The target is a DUF1285 domain-containing protein from Psychrobacter: MDLVIKSNGEWWHEGEKVTRESLVSLFASILWKEDHDGIAEYFLKTPVQKLRIQVEDAPLFINDVGIIKEDDESWLEFMTTTGDVVRLDNEHPITLQAYNPTLTHNVNVRADNKQEQTSEVSVRPYMTVRNGLTALIARHTFYHLTEIGELTECNGETILTLQSGAESYQISMPAD

The starting antibody Fv, with heavy (HC) and light (LC) chains each numbered sequentially, is: VH: QVQLQQSGAELVRPGTSVKISCKASGYISTDYNLGWVKQRPGHGLEWIGDIDMGNGKINYNEKFKGKATLTADTSSSTAYMQLSSLTSEDSAVYFCATFGLFGDYWGQGTTLTVSS VL: DIQMTQSSSSFSVSLGDRTTITCKASEDVGRILAWFQQKPGNAPRLLISGADFLQTGVPSRFSGSGSGKDYTLSITSLQTEDVATYYCQQLHSYPITFGGGTKLEIK

This is the structural model for those sequences.
């Protein structure tokens, strides 16, 4: 099956971008993830069919966040480009994870890289959405989170504290 | 290309059983279910059930439990449907098929005539 | 079981006209809905999957729409080769079910 979810959240079928939003939303609604010894494999799954697909980074992509007020509480709600609405809570944590393009088959590192330190892998924010599926949080959306939350320093790390519902959530970032 | 080739037409007596085969040729992923569909004149299409060609899991339409028995031989990429205790209501064209978002494949159909 | 209802069993339509065929599900099928064309003596042929995803090799005069429980197949500029019976099918839940079919004829 030649269906690819690009690292920017675009869906490509047989080398062409899938532009119809209704179709992309349908595909996203039937995404299925299997973990095999720490290696994620992704599929489109219906009762009668399970089609292997390729995912460059995360299967979902978050490009928006808002604050929703309910009964004296403020909730952070995130939107994927494919129609999910997800609240930050204990079931949907945000984590920072290293992204290494050589491990994801998206090798954009030049072969002649002359940097003396180990090539620093970019650190990217991900959110658990549903059924083990994660979403990459767009850079501008994550920047917005740093404006909404509170940044503090602790033991050489920067900590972003976010309020959502009755809980606070912390994301530890390297102090680079 | 994938082709589904079904066994030939059957003329049988009431109360007997028949076994219809469906052989897949070409490349088929083991992630597809092979389904069976009944069509009588004037009655449209009825889904009988399907079988996962990879692991042998079977799903039946409740209406056909006890009538139809699905099996598969994954080494030969062949699915089978046995129909038992045949009556005139079982006279129909039976198709094997795969269903999918990016295409389908259907056998040519097997005509079953149950004649007293 | 999800019942699929096609409200018309047959239409007579003039060449070149636009025609719509409707399909109503008894439950929300999440747009996991297909449309098939069947001509006498042949197996059905998939036209549209996912409510509106036109299959390769199907003329662009065919289109699908709908969500939830209500779905439509549209044929613009009807041609003689479009004379057939059309079935909807849901793949959302077992048992897989088809609509009763809509036979399209030229007047």
């Amino acid at each position: 099956m030649d269906l690819v979810i690009k690292s920017n959240g675009e869906w490509w079928h047989e080398g062409e971008k899938v532009t119809r939003e209704s179709l992309v939303s349908l595909f996203a609604s039937i995404l299925w993830k299997e973990d095999h010894d720490g290696i994620a494999e992704y599929f489109l799954k219906t009762p009668v069919q399970k089609l292997r697909i390729q995912v460059e980074d995360a299967p979902l992509f978050i490009n928006d966040v808002g604050i929703i007020k309910e009964d004296d509480e403020s909730w952070l709600e995130f939107m994927t480009t494919t129609g999910d609405v997800v609240r930050l809570d204990n079931e949907h944590p945000i984590t920072l994870q290293a992204y290494n393009p050589t491990l994801t088959h998206n090798v954009n590192v030049r072969a002649d890289n002359k940097q003396e330190q180990t090539s620093e892998v970019s650190v990217r924010p991900y959110m658990t959405v549903r059924n083990g599926l994660t979403a990459l949080i767009a850079r501008h959306t994550f920047y917005h989170l740093t404006e909404i939350g509170e940044l503090t320093e602790c033991n050489g790390e920067t900590i972003l504290t976010l309020q959502s519902g009755a809980e606070s959530y912390q994301i530890s970032m390297p102090a680079d | 290309q994938v082709q589904l080739q079904q066994s030939g037409a059957e003329l049988v007596r009431p109360g007997t059983s028949v076994k219809i085969s469906c052989k897949a040729s070409g490349y088929i992923s083991t992630d597809y279910n092979l389904g069976w569909v009944k069509q009588r004149p004037g009655h449209g299409l009825e889904w009988i059930g399907d079988i996962d060609m990879g692991n042998g899991k079977i799903n039946y339409n409740e209406k056909f439990k006890g009538k139809a028995t699905l099996t598969a031989d994954t080494s030969s990429s062949t699915a089978y449907m046995q129909l038992s205790s045949l009556t005139s209501e079982d006279s129909a064209v039976y198709f094997c098929a795969t269903f999918g978002l990016f295409g389908d494949y259907w056998g040519q159909g097997t005509t079953l005539t149950v004649s007293s | 079981d999800i019942q699929m209802t096609q409200s018309s069993s047959s239409f007579s339509v003039s060449l070149g006209d636009r025609t719509t065929i409707t399909c109503k599900a008894s439950e929300d099928v999440g747009r996991i809905l297909a449309w098939f064309q069947q001509k006498p003596g042949n197996a059905p042929r998939l036209l549209i999957s996912g409510a509106d995803f036109l299959q390769t090799g199907v003329p662009s005069r065919f289109s699908g729409s709908g969500s939830g429980k209500d779905y439509t197949l549209s044929i613009t500029s009807l041609q003689t080769e479009d004379v057939a019976t059309y079935y909807c099918q849901q793949l959302h839940s077992y048992p897989i079910t088809f609509g009763g079919g809509t036979k399209l004829e030229i007047k």

All structures and outcomes here are computational predictions, and no binding was measured.

The first mutant is HC D31->E / LC G30->K / LC Y94->H. HC D31 pairs backbones with target K50, LC G30 grazes target L26, and LC Y94 rests on target P47 and V48, hydrogen-bonding to the P47 backbone. It ranks higher and is carried forward. The glutamate keeps the pairing and reaches target L51, the lysine stays peripheral, and the histidine retains only packing on P47. The longer acid may suit this strand, though no substitution is tested alone.

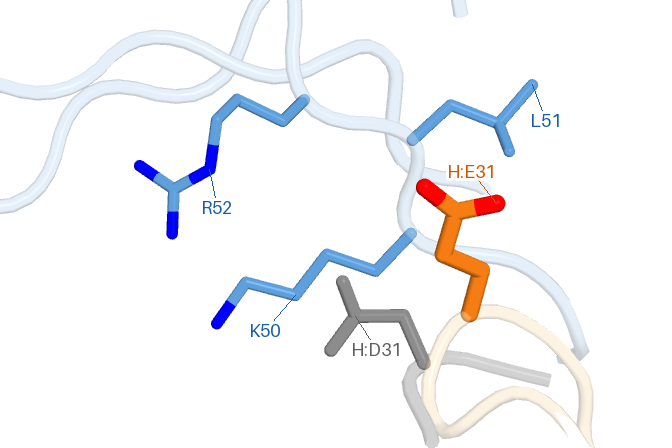
HC D31->E by target K50, L51 and R52, with the old side chain gray, the new one orange and the target blue. Each close-up shows one of several predicted models, with close polar atoms joined by dashes; the text counts only contacts that most of the models share.

Next, HC E31->W / HC G100->S / LC R31->M alters the K50 partner and residues skimming target Q49 and target S22 and L26, respectively. The predicted loss is large. The tryptophan lies on Q49 and K50 and the serine bonds to Q49, but HC Y32 and HC L101 lose their hold on Q49. The added bulk may crowd this strand.

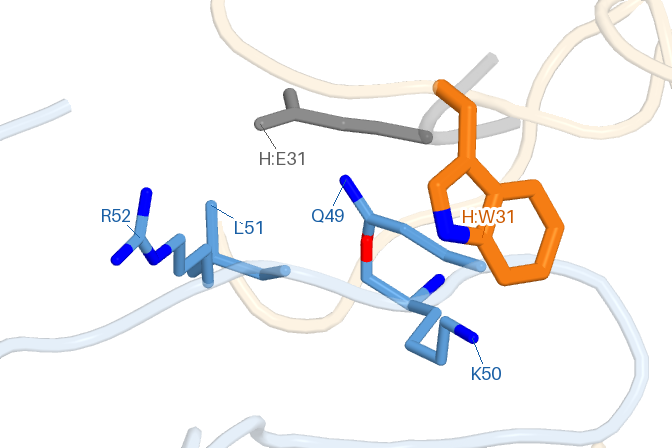
HC E31->W with target Q49 to R52.

In HC E31->N / HC Y32->W / LC H94->W, the outgoing residues contact target K50 and L51, Q49 and L51, and P47, respectively. This ranks lower. The asparagine preserves the backbone pairing, but both tryptophans barely reach the target, suggesting that larger rings fit these sites poorly.

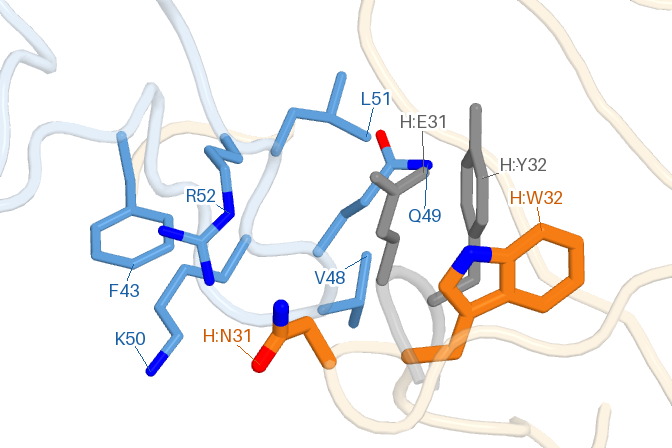
HC E31->N / HC Y32->W near target V48 to R52.

HC Y32->E / HC D50->Q / LC K30->R replaces the ring on target Q49 and L51 and two marginal contacts, with target V48 and L26. The result is a predicted loss. The glutamine bonds to the target P47 backbone, but the new glutamate finds no stable partner, and HC E31 and HC N33 lose their backbone pairing. The tyrosine may help position its loop.

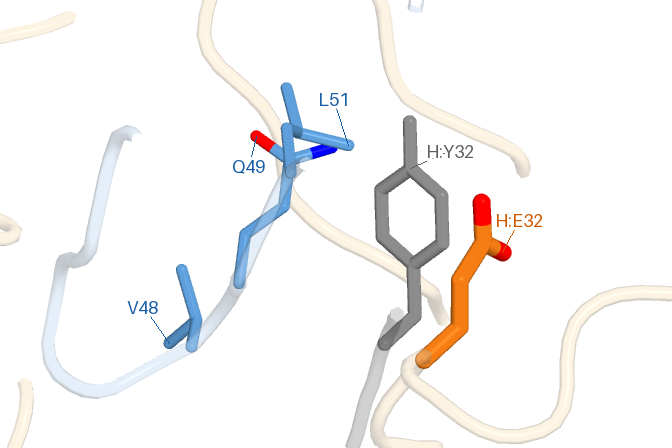
HC Y32->E beside target V48, Q49 and L51.

HC E31->K / LC G50->K / LC D52->E changes the K50 partner, a glycine near target L26, and an aspartate that forms a salt bridge with target R20 and a hydrogen bond with S22. The mutant ranks lower. LC E52 keeps both interactions and LC K50 lies against target L23 and L26. However, HC K31 puts a positive charge beside target K50, a plausible source of repulsion.

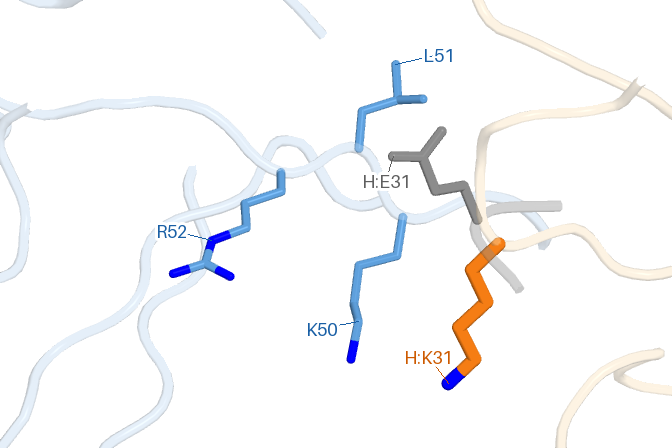
HC E31->K facing target K50, L51 and R52.

With HC N33->Y / LC R31->K / LC S93->N, the asparagine being replaced pairs backbones with target V48, while the others brush target S22 and L26, and P47. A predicted loss follows. The LC contacts stay faint, and the tyrosine touches V48 without the pairing, probably because a ring is too large to sit in register.

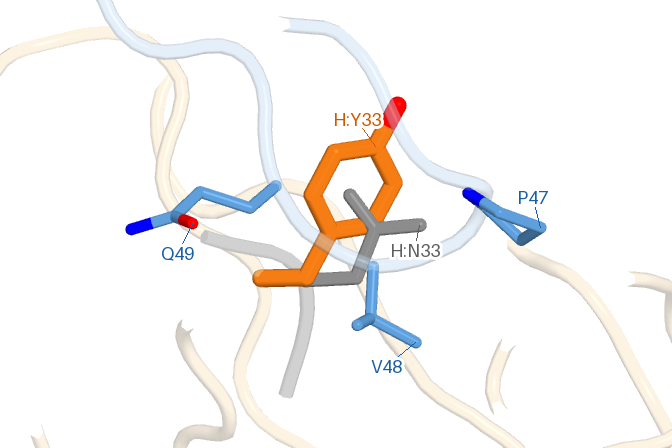
HC N33->Y at target P47, V48 and Q49.

LC I32->L / LC F53->M / LC H92->R involves residues lying on target I30, lying on L23, and just reaching P47, respectively. It ranks higher and becomes the best design so far. The leucine spans target L26 and I30, the methionine spans L23 and F27, and the arginine remains marginal. HC E31 also gains a salt bridge to target K50, although HC Y32 and HC L101 loosen from Q49. Flexible hydrophobic side chains seem to cover the helix better, but the credit cannot be divided.

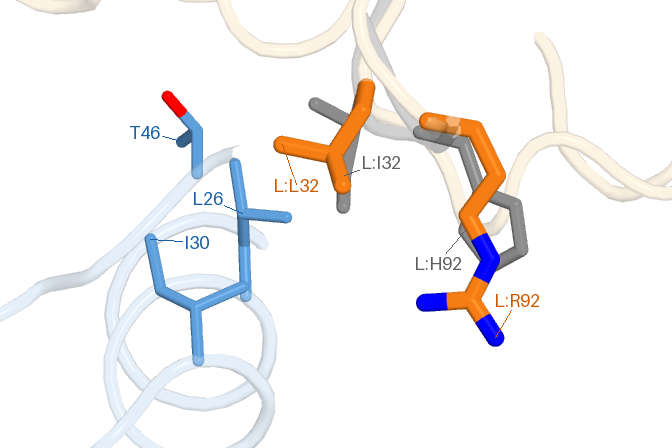
LC I32->L / LC H92->R with target L26, I30 and T46.

HC N33->W / LC L91->I / LC I96->F changes residues that all sit against target V48, with HC N33 also bonding to the P47 and V48 backbones. This ranks far lower. All still touch V48, but the bond to P47 goes, as do HC E31's pairing with target K50 and LC H94's packing on P47. The site around this loop is probably overfilled.

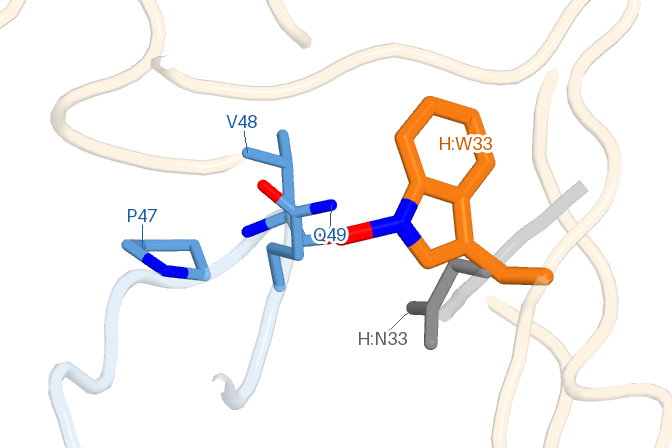
HC N33->W against target P47, V48 and Q49.

In LC R31->K / LC G50->S / LC D52->W, the first two positions skim the target helix near L26, and the aspartate holds target R20 and S22. The outcome is a large predicted loss. The lysine and serine add little, while the tryptophan lies on R20 and L23 without the salt bridge or hydrogen bonds. Packing appears to be a poor replacement for that polar anchor.

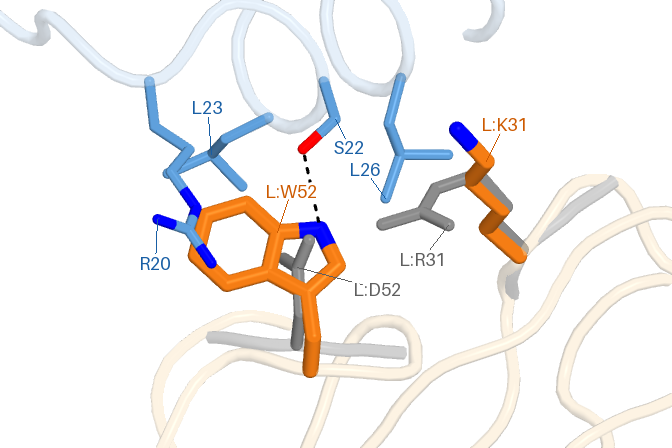
LC D52->W / LC R31->K near target R20, S22, L23 and L26.

HC F99->L / HC F102->W / LC L91->I replaces a ring grazing target V48 and Q49, another nestled among M1, H13, F27 and L51, and a leucine on V48. It ranks lower. The tryptophan adds target L44 and Q49 but leaves H13, and the isoleucine shifts from V48 to T46. Shape may matter more than reach here, though the contacts give no clear cause.

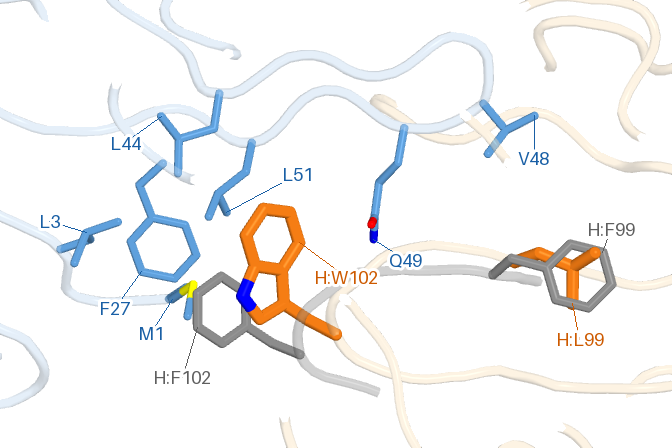
HC F102->W / HC F99->L among target M1, L3, F27, L44, V48, Q49 and L51.

Then comes HC E31->F / HC G100->H / LC D52->E, affecting the acids paired with target K50 and R20 and the glycine beside Q49. This gives a predicted loss. LC E52 keeps its polar contacts and the histidine bonds to Q49, but the phenylalanine merely rests on K50. Losing that salt bridge and backbone pairing likely outweighs the additions.

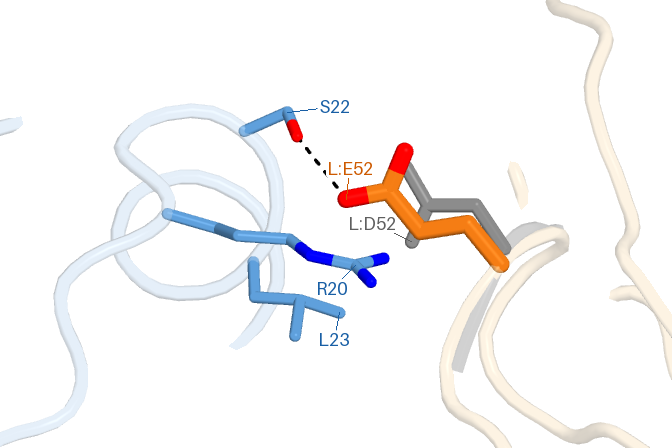
LC D52->E with target R20, S22 and L23.

LC D52->Y / LC L91->W / LC R92->I exchanges the partner of target R20 and S22, a contact with V48, and a faint one with P47. The mutant ranks lower. The tyrosine forfeits the salt bridge and the S22 hydrogen bond, the tryptophan stays on V48, and HC E31 leaves target K50 for target R52. Disturbing both charge pairs is a likely cost.

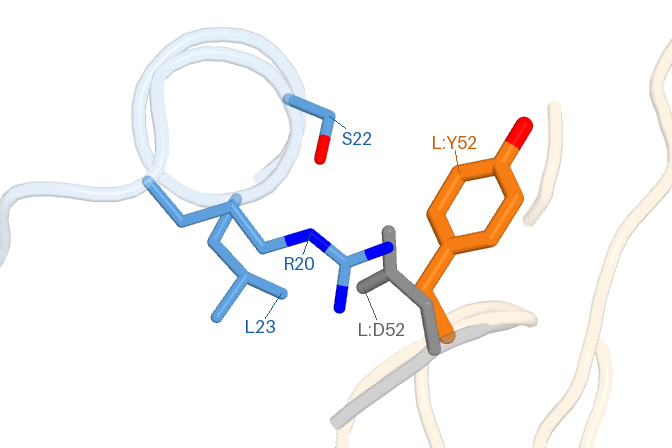
LC D52->Y by target R20, S22 and L23.

In HC Y32->F / HC F99->S / LC L91->P, both original rings lightly touch target V48 and Q49, and the leucine packs against V48. The prediction is a loss. HC F32 settles on Q49, but the proline withdraws from V48 and HC N33 loses its bond to the target P47 backbone. Smaller side chains may leave this loop undersupported.

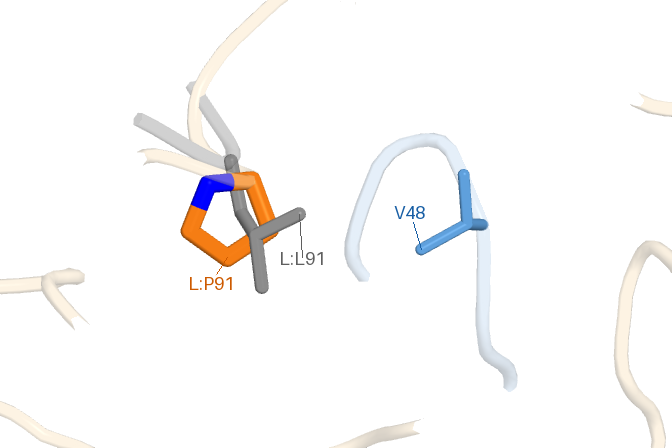
LC L91->P near target V48.

HC G100->S / LC R31->Y / LC I96->V alters residues glancing off target Q49 and off S22 and L26, plus an isoleucine seated on V48. It ranks far lower. The valine hardly reaches V48, and HC N33 again loses its P47 bond. These modest changes do not explain so large a drop, although both mutants carrying HC G100->S show one, hinting that the loop needs glycine's flexibility.

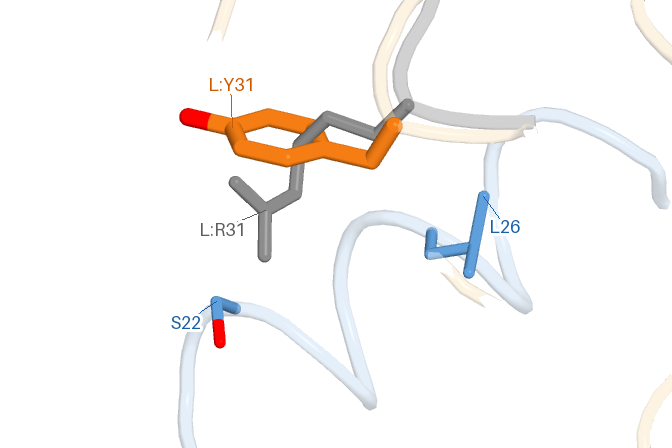
LC R31->Y beside target S22 and L26.

The best design overall carries HC D31->E and LC G30->K / I32->L / F53->M / H92->R / Y94->H. It ranks far higher than the start, with a confidently predicted interface: VH: QVQLQQSGAELVRPGTSVKISCKASGYISTEYNLGWVKQRPGHGLEWIGDIDMGNGKINYNEKFKGKATLTADTSSSTAYMQLSSLTSEDSAVYFCATFGLFGDYWGQGTTLTVSS VL: DIQMTQSSSSFSVSLGDRTTITCKASEDVKRLLAWFQQKPGNAPRLLISGADMLQTGVPSRFSGSGSGKDYTLSITSLQTEDVATYYCQQLRSHPITFGGGTKLEIK

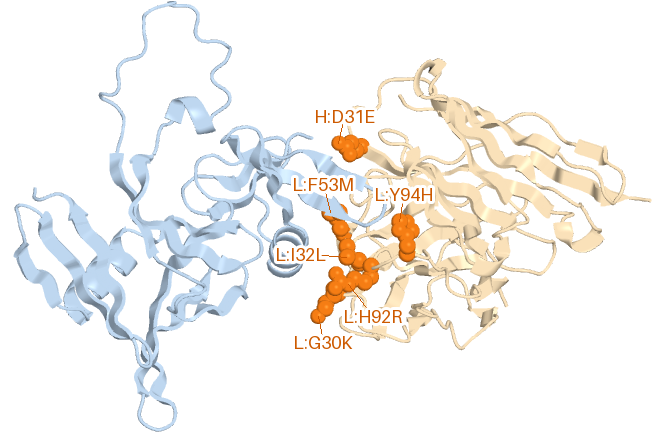
The final complex, with the target pale blue, the binder pale orange and side chains that differ from the start as orange spheres.

For this target, the predictions favor an acid at each of two basic sites: glutamate at HC 31 for target K50, and aspartate at LC 52 for target R20 and S22. They also favor backbone pairing along target V48 to K50, supplied by HC E31 and a compact HC N33. The hydrophobic contacts suit phenylalanine at HC 102 among target M1, H13, F27 and L51, leucine at LC 32 and methionine at LC 53 along the helix, and LC L91 and LC I96 around target V48, with LC H94 on P47.

Since the substitutions come in groups, the cautions are inferences. The predictions disfavor a positive charge facing target K50, aromatic rings replacing either acid or HC N33, larger or smaller side chains around target V48, and replacing HC G100. Extra contacts seldom appear to compensate for a lost charge pair or backbone hydrogen bond.